The target is Immunity protein 35 domain-containing protein.

Target sequence: MTSSDHLLGLIKNIPEIDLLLRSSFGFDIWRTHYGDGLRLASGSPLEPIAGESAGGAYFLCAEQDGRRPVVFASSEGEGGLIADDLADALEIIIGLEWQDCLGFSGGGDVEVMQVSTQHFERSRDKHNPEIFKEGARVAAALSLRVLPLPELVIRLHEAASRTEPDYVVTTDDGDVYDPPFGEHSEPRHGGWR

Starting binder: MSFEEELEEIMEDLDNVDPEEFIEFVKRFDLTKEQRKRVKEVWVLLLRKEVARRRARRRRRAR

The two are predicted to dock like this:
């Protein structure tokens, strides 16, 4: 089951999963208005599907090869591709601190991302000792895979690396959001702040 | 003690800083955007030793 509409429907109709995604994983399907006024640099529309309490939003892009890519945009002007469809995005969301993985990447250095993620996950586990079990419950209910951290990091790195040019987020006024990797993480281009 | 003062102390002895202690330090403060950027730079510096050690082990195995 890889249809985005099917997954969103499952989340809406399973109260335990809705609550876990919202409270433990920052994926709140009832918080979709933070993405107003954003689109891809190509002009293609973004469909907001979920939000987080810090003001970030998740979006579905136009369908490609039967899949709808997932883009995230922060309240701080960062944005980029995180997955090729919603199922893959949810596997990343439940499986790791993906925003920190991108934000502490050393310019998109996958080995830095691998090491950093191990420390961030230990910290997440300390603050919510049930986080692994909660992720497993979400994965079971939504028919998602529970993947090893190294694999999730590689998938996230590969998706984020494909942000430019097709998945660059812009405002209606033409202001450009920073892609995941860039000057603040070593390279000259933007980056997660 | 201020964020800047504690960060300076950490930077003076970065080779001996435990990554999890750094995470706990960061969590004690409500950081500005500029301070968060600084934290990200220090974190990468802190962890580069571990990355280099991993790269060295792979080179030995590849020979």

The structures and outcomes below are computed predictions, plausible but untested by experiment.

## Round 1: L47I

L47I changes a leucine in the binder's helix 3 that rests against target V115 and S116. The calculation strongly disfavors the swap, and the starting design remains the parent. The variant has no reliable placement on the target, so there are no new contacts to inspect. Isoleucine is as large as leucine but branches closer to the backbone, which suggests that shape matters here.

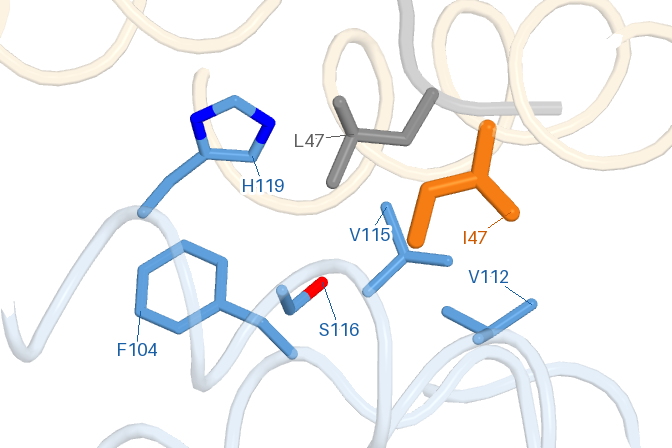
L47I overlaid on the parent's pose near target F104, V112, V115, S116 and H119, with the old side chain gray, the new one orange and target residues blue. These views use one predicted model apiece and draw its polar contacts as dashes; some don't hold up in repeat predictions, and the text doesn't count them.

## Round 2: W43E

W43E replaces a helix 3 tryptophan that lies against target F104, S116, H119 and F120 and hydrogen bonds to S116. This is predicted to be highly deleterious, and the model cannot settle on a complex. Glutamate probably fails to cover this largely aromatic patch, and its charge would be costly to bury.

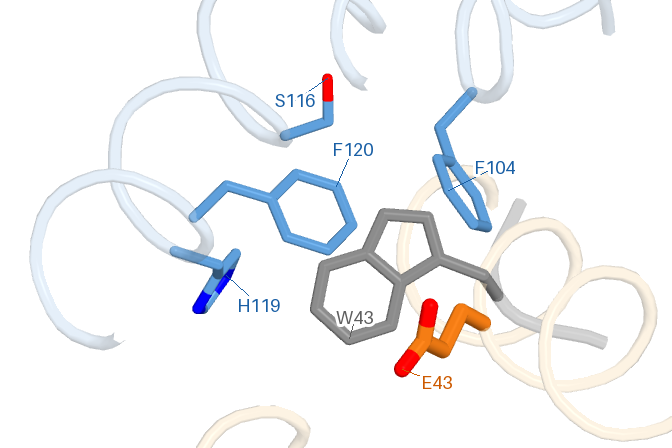
W43E with target F104, S116, H119 and F120.

## Round 3: L47R

L47R puts arginine in place of the leucine touching target V115 and S116. The swap is heavily disfavored, with no trustworthy binding geometry. A long, charged side chain is presumably a poor substitute where a compact nonpolar one meets the target's helix.

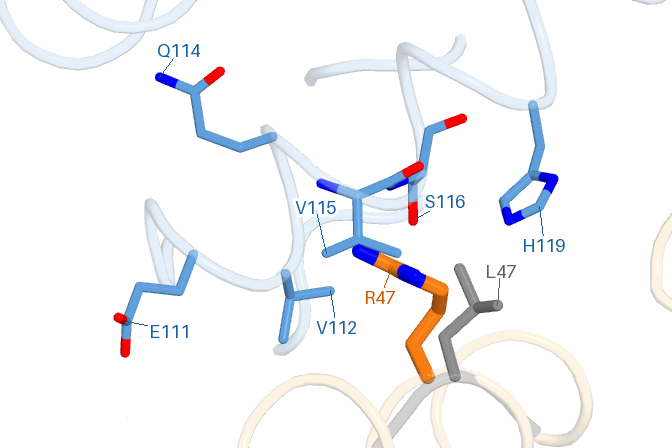
L47R overlaid on the parent's pose, with target E111, V112, Q114, V115, S116 and H119.

## Round 4: L47Y

L47Y brings an aromatic ring to the same leucine contact with target V115 and S116. The predicted effect is severely deleterious, and the binder's placement is again uncertain. Taken with isoleucine and arginine, tyrosine points to a site that needs leucine's particular size and shape.

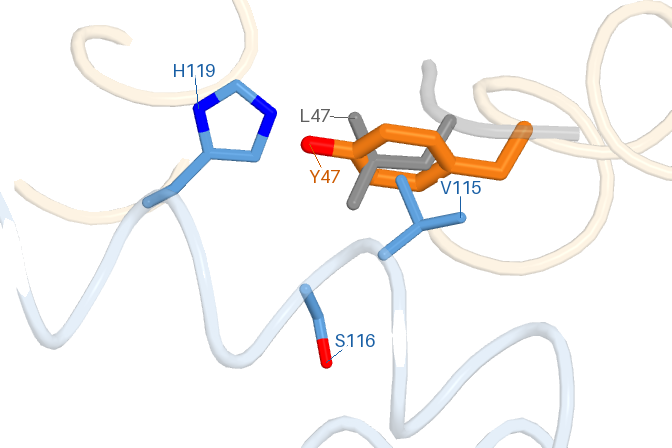
L47Y beside target V115, S116 and H119.

## Round 5: P19L

P19L alters a proline in the binder's helix 2 that sits against target H119. The calculation disfavors it by a wide margin and yields no dependable pose. Proline restricts the backbone and often suits the start of a helix, so it may help hold this part of the binder in position.

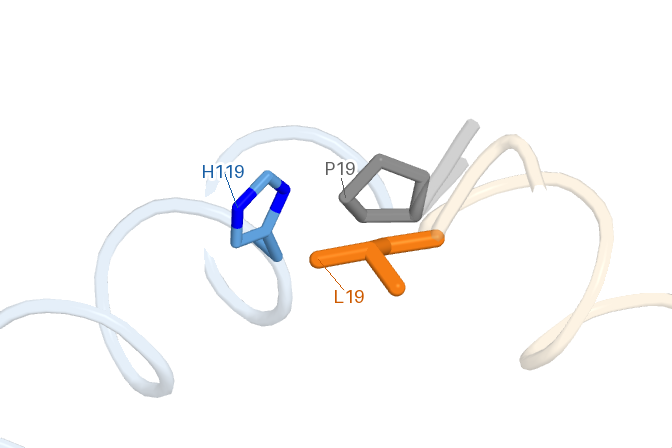
P19L next to target H119.

## Round 6: K27R

K27R exchanges a helix 2 lysine, hydrogen bonded to target S123, for arginine. The swap is predicted to be strongly beneficial, and this design becomes the parent.

R27 keeps the S123 bond and adds a salt bridge to target D100. Arginine's longer reach and broad guanidinium group probably let it engage both partners. The gain comes despite the nearby positive charge of target R193 and the loss of a salt bridge between binder R55 and target E111.

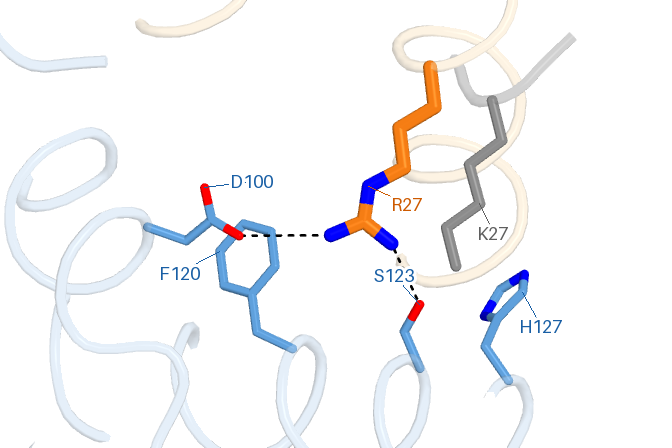
K27R among target D100, F120, S123 and H127.

## Round 7: V39S

V39S, made on the K27R parent, replaces a helix 3 valine that contacts target F104. It is disfavored by the calculation and is dropped. Serine only grazes F104, so lost nonpolar packing is the likely cost. Elsewhere, binder V44 gains contact with target G106, and binder R55 moves its salt bridge from target D109 to E111, but these changes evidently do not compensate.

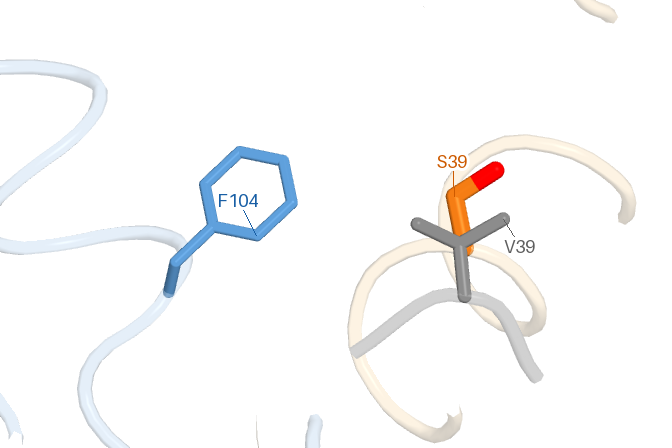
V39S beside target F104.

## Round 8: W43E

W43E is now tried with R27 in place, removing the tryptophan that spans target F104, S116, H119 and F120. Once more it is predicted to be highly deleterious, with no credible docked arrangement. The improvement in helix 2 apparently cannot make up for losing the indole ring.

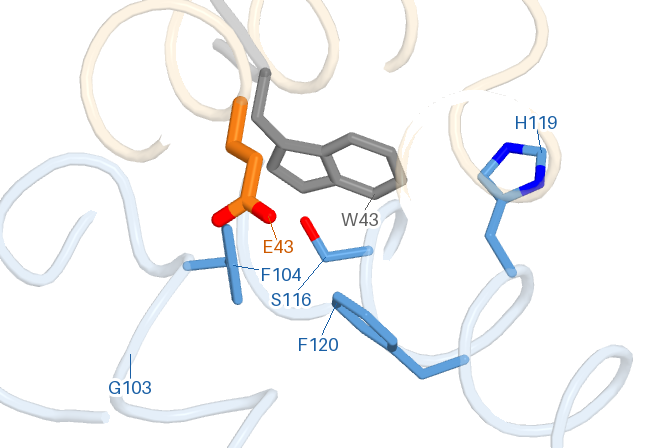
W43E overlaid on the parent's pose, with target G103, F104, S116, H119 and F120.

## Round 9: L47I

L47I is applied to the K27R parent, at the leucine facing target V115 and S116. The calculation strongly disfavors it here too and cannot place the binder with confidence. The same result on both backgrounds supports the idea that hydrophobicity alone is not enough at this position.

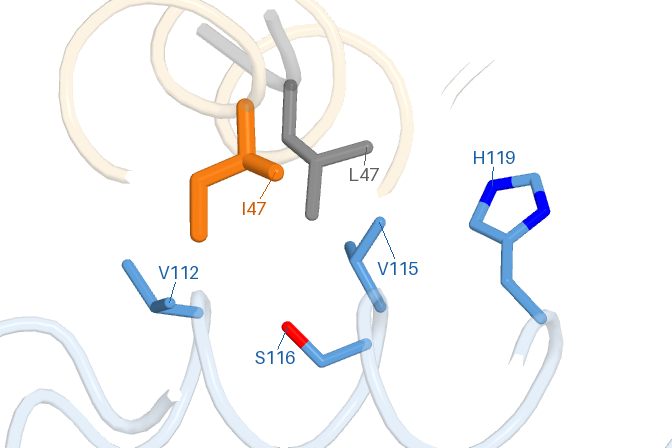
L47I overlaid on the parent's pose, with target V112, V115, S116 and H119.

## Round 10: V39F

V39F enlarges the valine that meets target F104. It is predicted to be very deleterious. F39 makes only a glancing contact with target V112, and the binder shifts. Binder E24 loses its hydrogen bond to target H127, while binder W43 and L47 lose their packing against target S116 and V115, respectively. The ring is probably too bulky for a spot where serine seemed too small and polar.

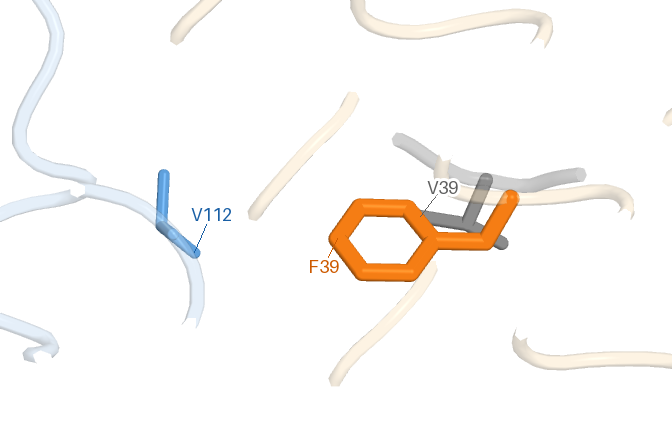
V39F near target V112, with the parent binder overlaid on the new pose.

## Round 11: P19L

P19L, this time alongside R27, replaces the proline resting on target H119. The swap is strongly disfavored. On this background there is a pose to examine: L19 still touches H119, but neighboring binder E20 loses its hydrogen bond to that histidine. Binder V44 and R55 also change contacts as in round 7. Proline may help position E20, though the contacts do not fully explain so large a penalty.

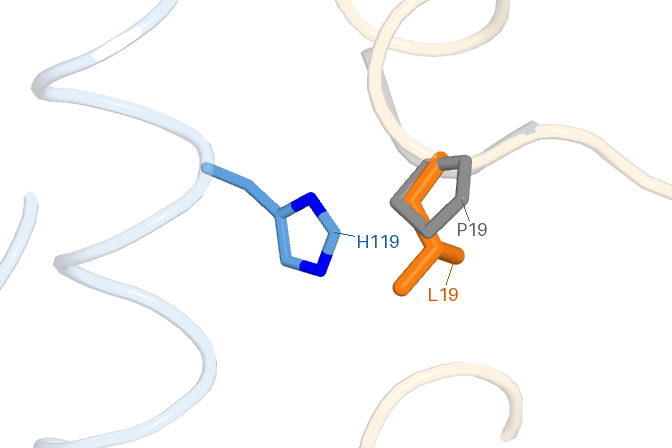
P19L with target H119.

## Round 12: V26I

V26I lengthens a helix 2 valine that has no consistent contact with the target. The calculation favors the swap, and it joins K27R in the new parent. I26 reaches target F104, so the extra carbon likely closes a small gap and extends the nonpolar packing around a ring that binder K40 and W43 also touch.

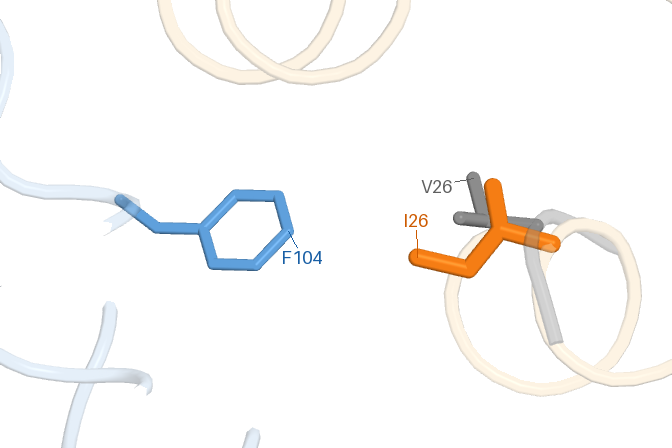
V26I beside target F104.

## Round 13: E50T

E50T shortens a helix 3 glutamate that lies against target V115 and H119 and hydrogen bonds to H119. The change is predicted to be about neutral, so the parent is kept. T50 holds on to V115 but gives up H119, and binder R54 and R55 stop packing against target E111. The bond from this position to H119 therefore looks dispensable.

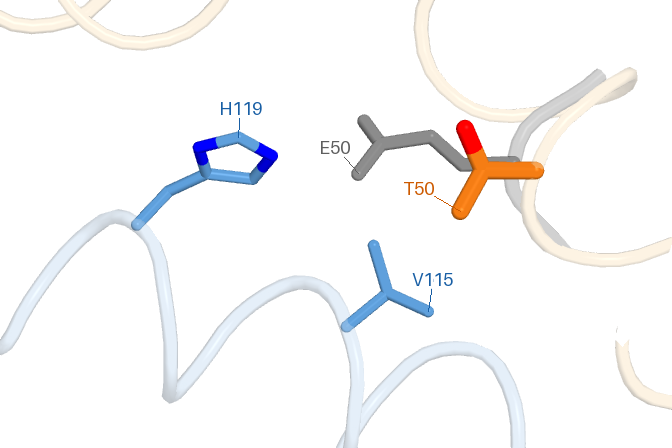
E50T with target V115 and H119.

## Round 14: E50L

E50L substitutes leucine for the same glutamate, beside target V115 and H119. This swap is sharply disfavored by the calculation. L50 makes no lasting contact with the target, binder V51 loses target V115, and binder R54 loses both its packing and its salt bridge with target E111.

Since threonine also gives up H119, that loss alone is an unlikely explanation. Leucine more plausibly fits poorly here and disturbs how this stretch of helix 3 meets the target.

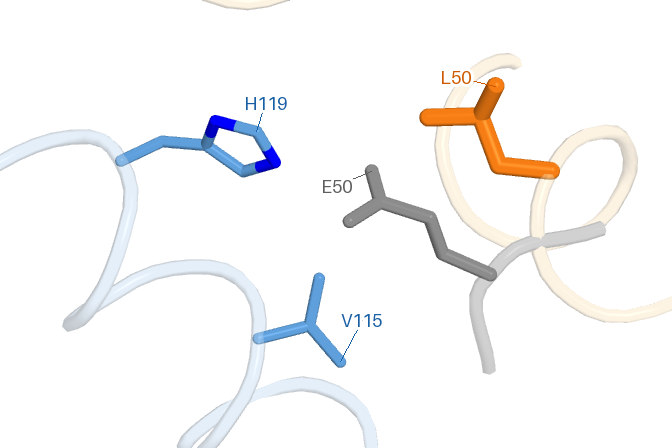
E50L near target V115 and H119.

## Round 15: R55L

R55L removes a helix 3 arginine that forms a salt bridge with target D109 and leans on target E111. The calculation is essentially indifferent, and the parent stands. L55 still touches E111, although binder R54 no longer packs there. The D109 salt bridge seems to add little, perhaps because water competes for charges at the edge of an interface.

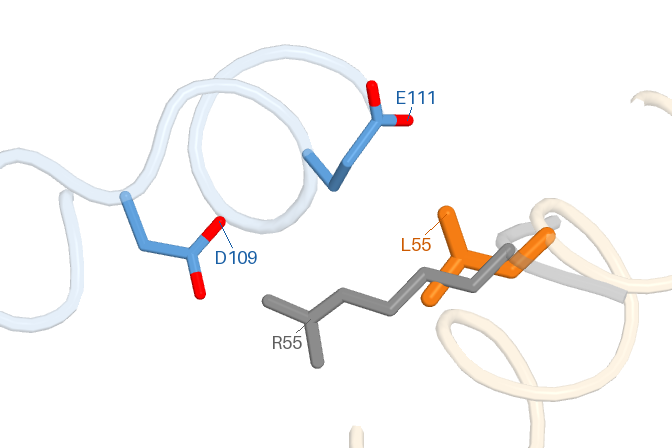
R55L beside target D109 and E111.

## Round 16: R58I

R58I changes an arginine farther along helix 3 that both packs against target E111 and pairs with its charge. The predicted effect is roughly neutral, and the swap is not carried forward. I58 keeps the packing without the salt bridge, which may be redundant because binder R54 also pairs with E111.

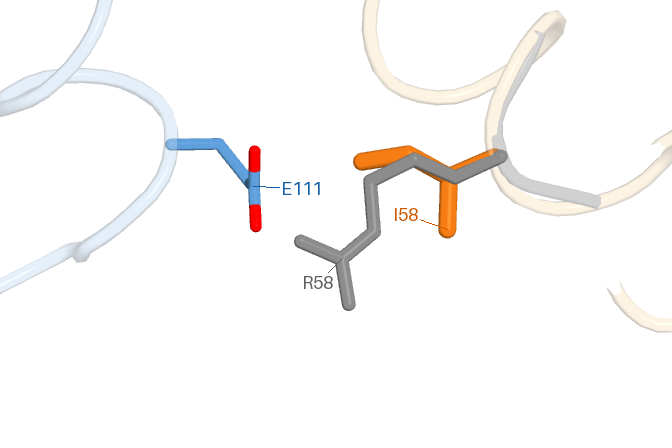
R58I next to target E111.

## What the target wants

The best design carries K27R/V26I. The calculation strongly favors it over the start and models its interface with confidence.

Final binder: MSFEEELEEIMEDLDNVDPEEFIEFIRRFDLTKEQRKRVKEVWVLLLRKEVARRRARRRRRAR

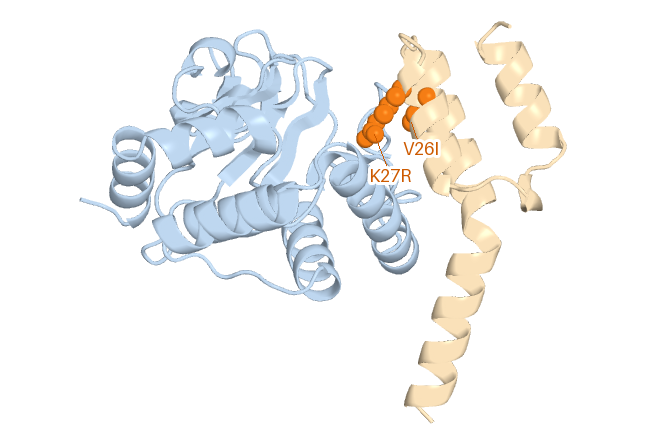
The whole final complex, with the target pale blue, the binder pale orange and the K27R/V26I side chains as orange spheres.

The predictions favor a closely fitted nonpolar core against target F104 and the helix bearing V115, S116, H119 and F120. On the binder, that means tryptophan at 43 and leucine at 47, supported by valine at 39 and by an isoleucine at 26 that reaches target F104.

In helix 2, they favor proline at 19 against target H119 and arginine at 27 bonded to target S123. The salt bridge from R27 to target D100 is absent from the final model, so it remains a tentative explanation for that gain. Binder E20 and E24 add polar contacts with target H119, R122 and H127, but neither is tested by a swap.

The far end of helix 3 appears more tolerant. Binder R55 accepts leucine and R58 accepts isoleucine, each tried alone, while position 50 does about equally well with glutamate or threonine. The changes the predictions warn against are glutamate at 43, isoleucine, arginine or tyrosine at 47, a small polar or bulky aromatic residue at 39, and leucine at 19 or 50.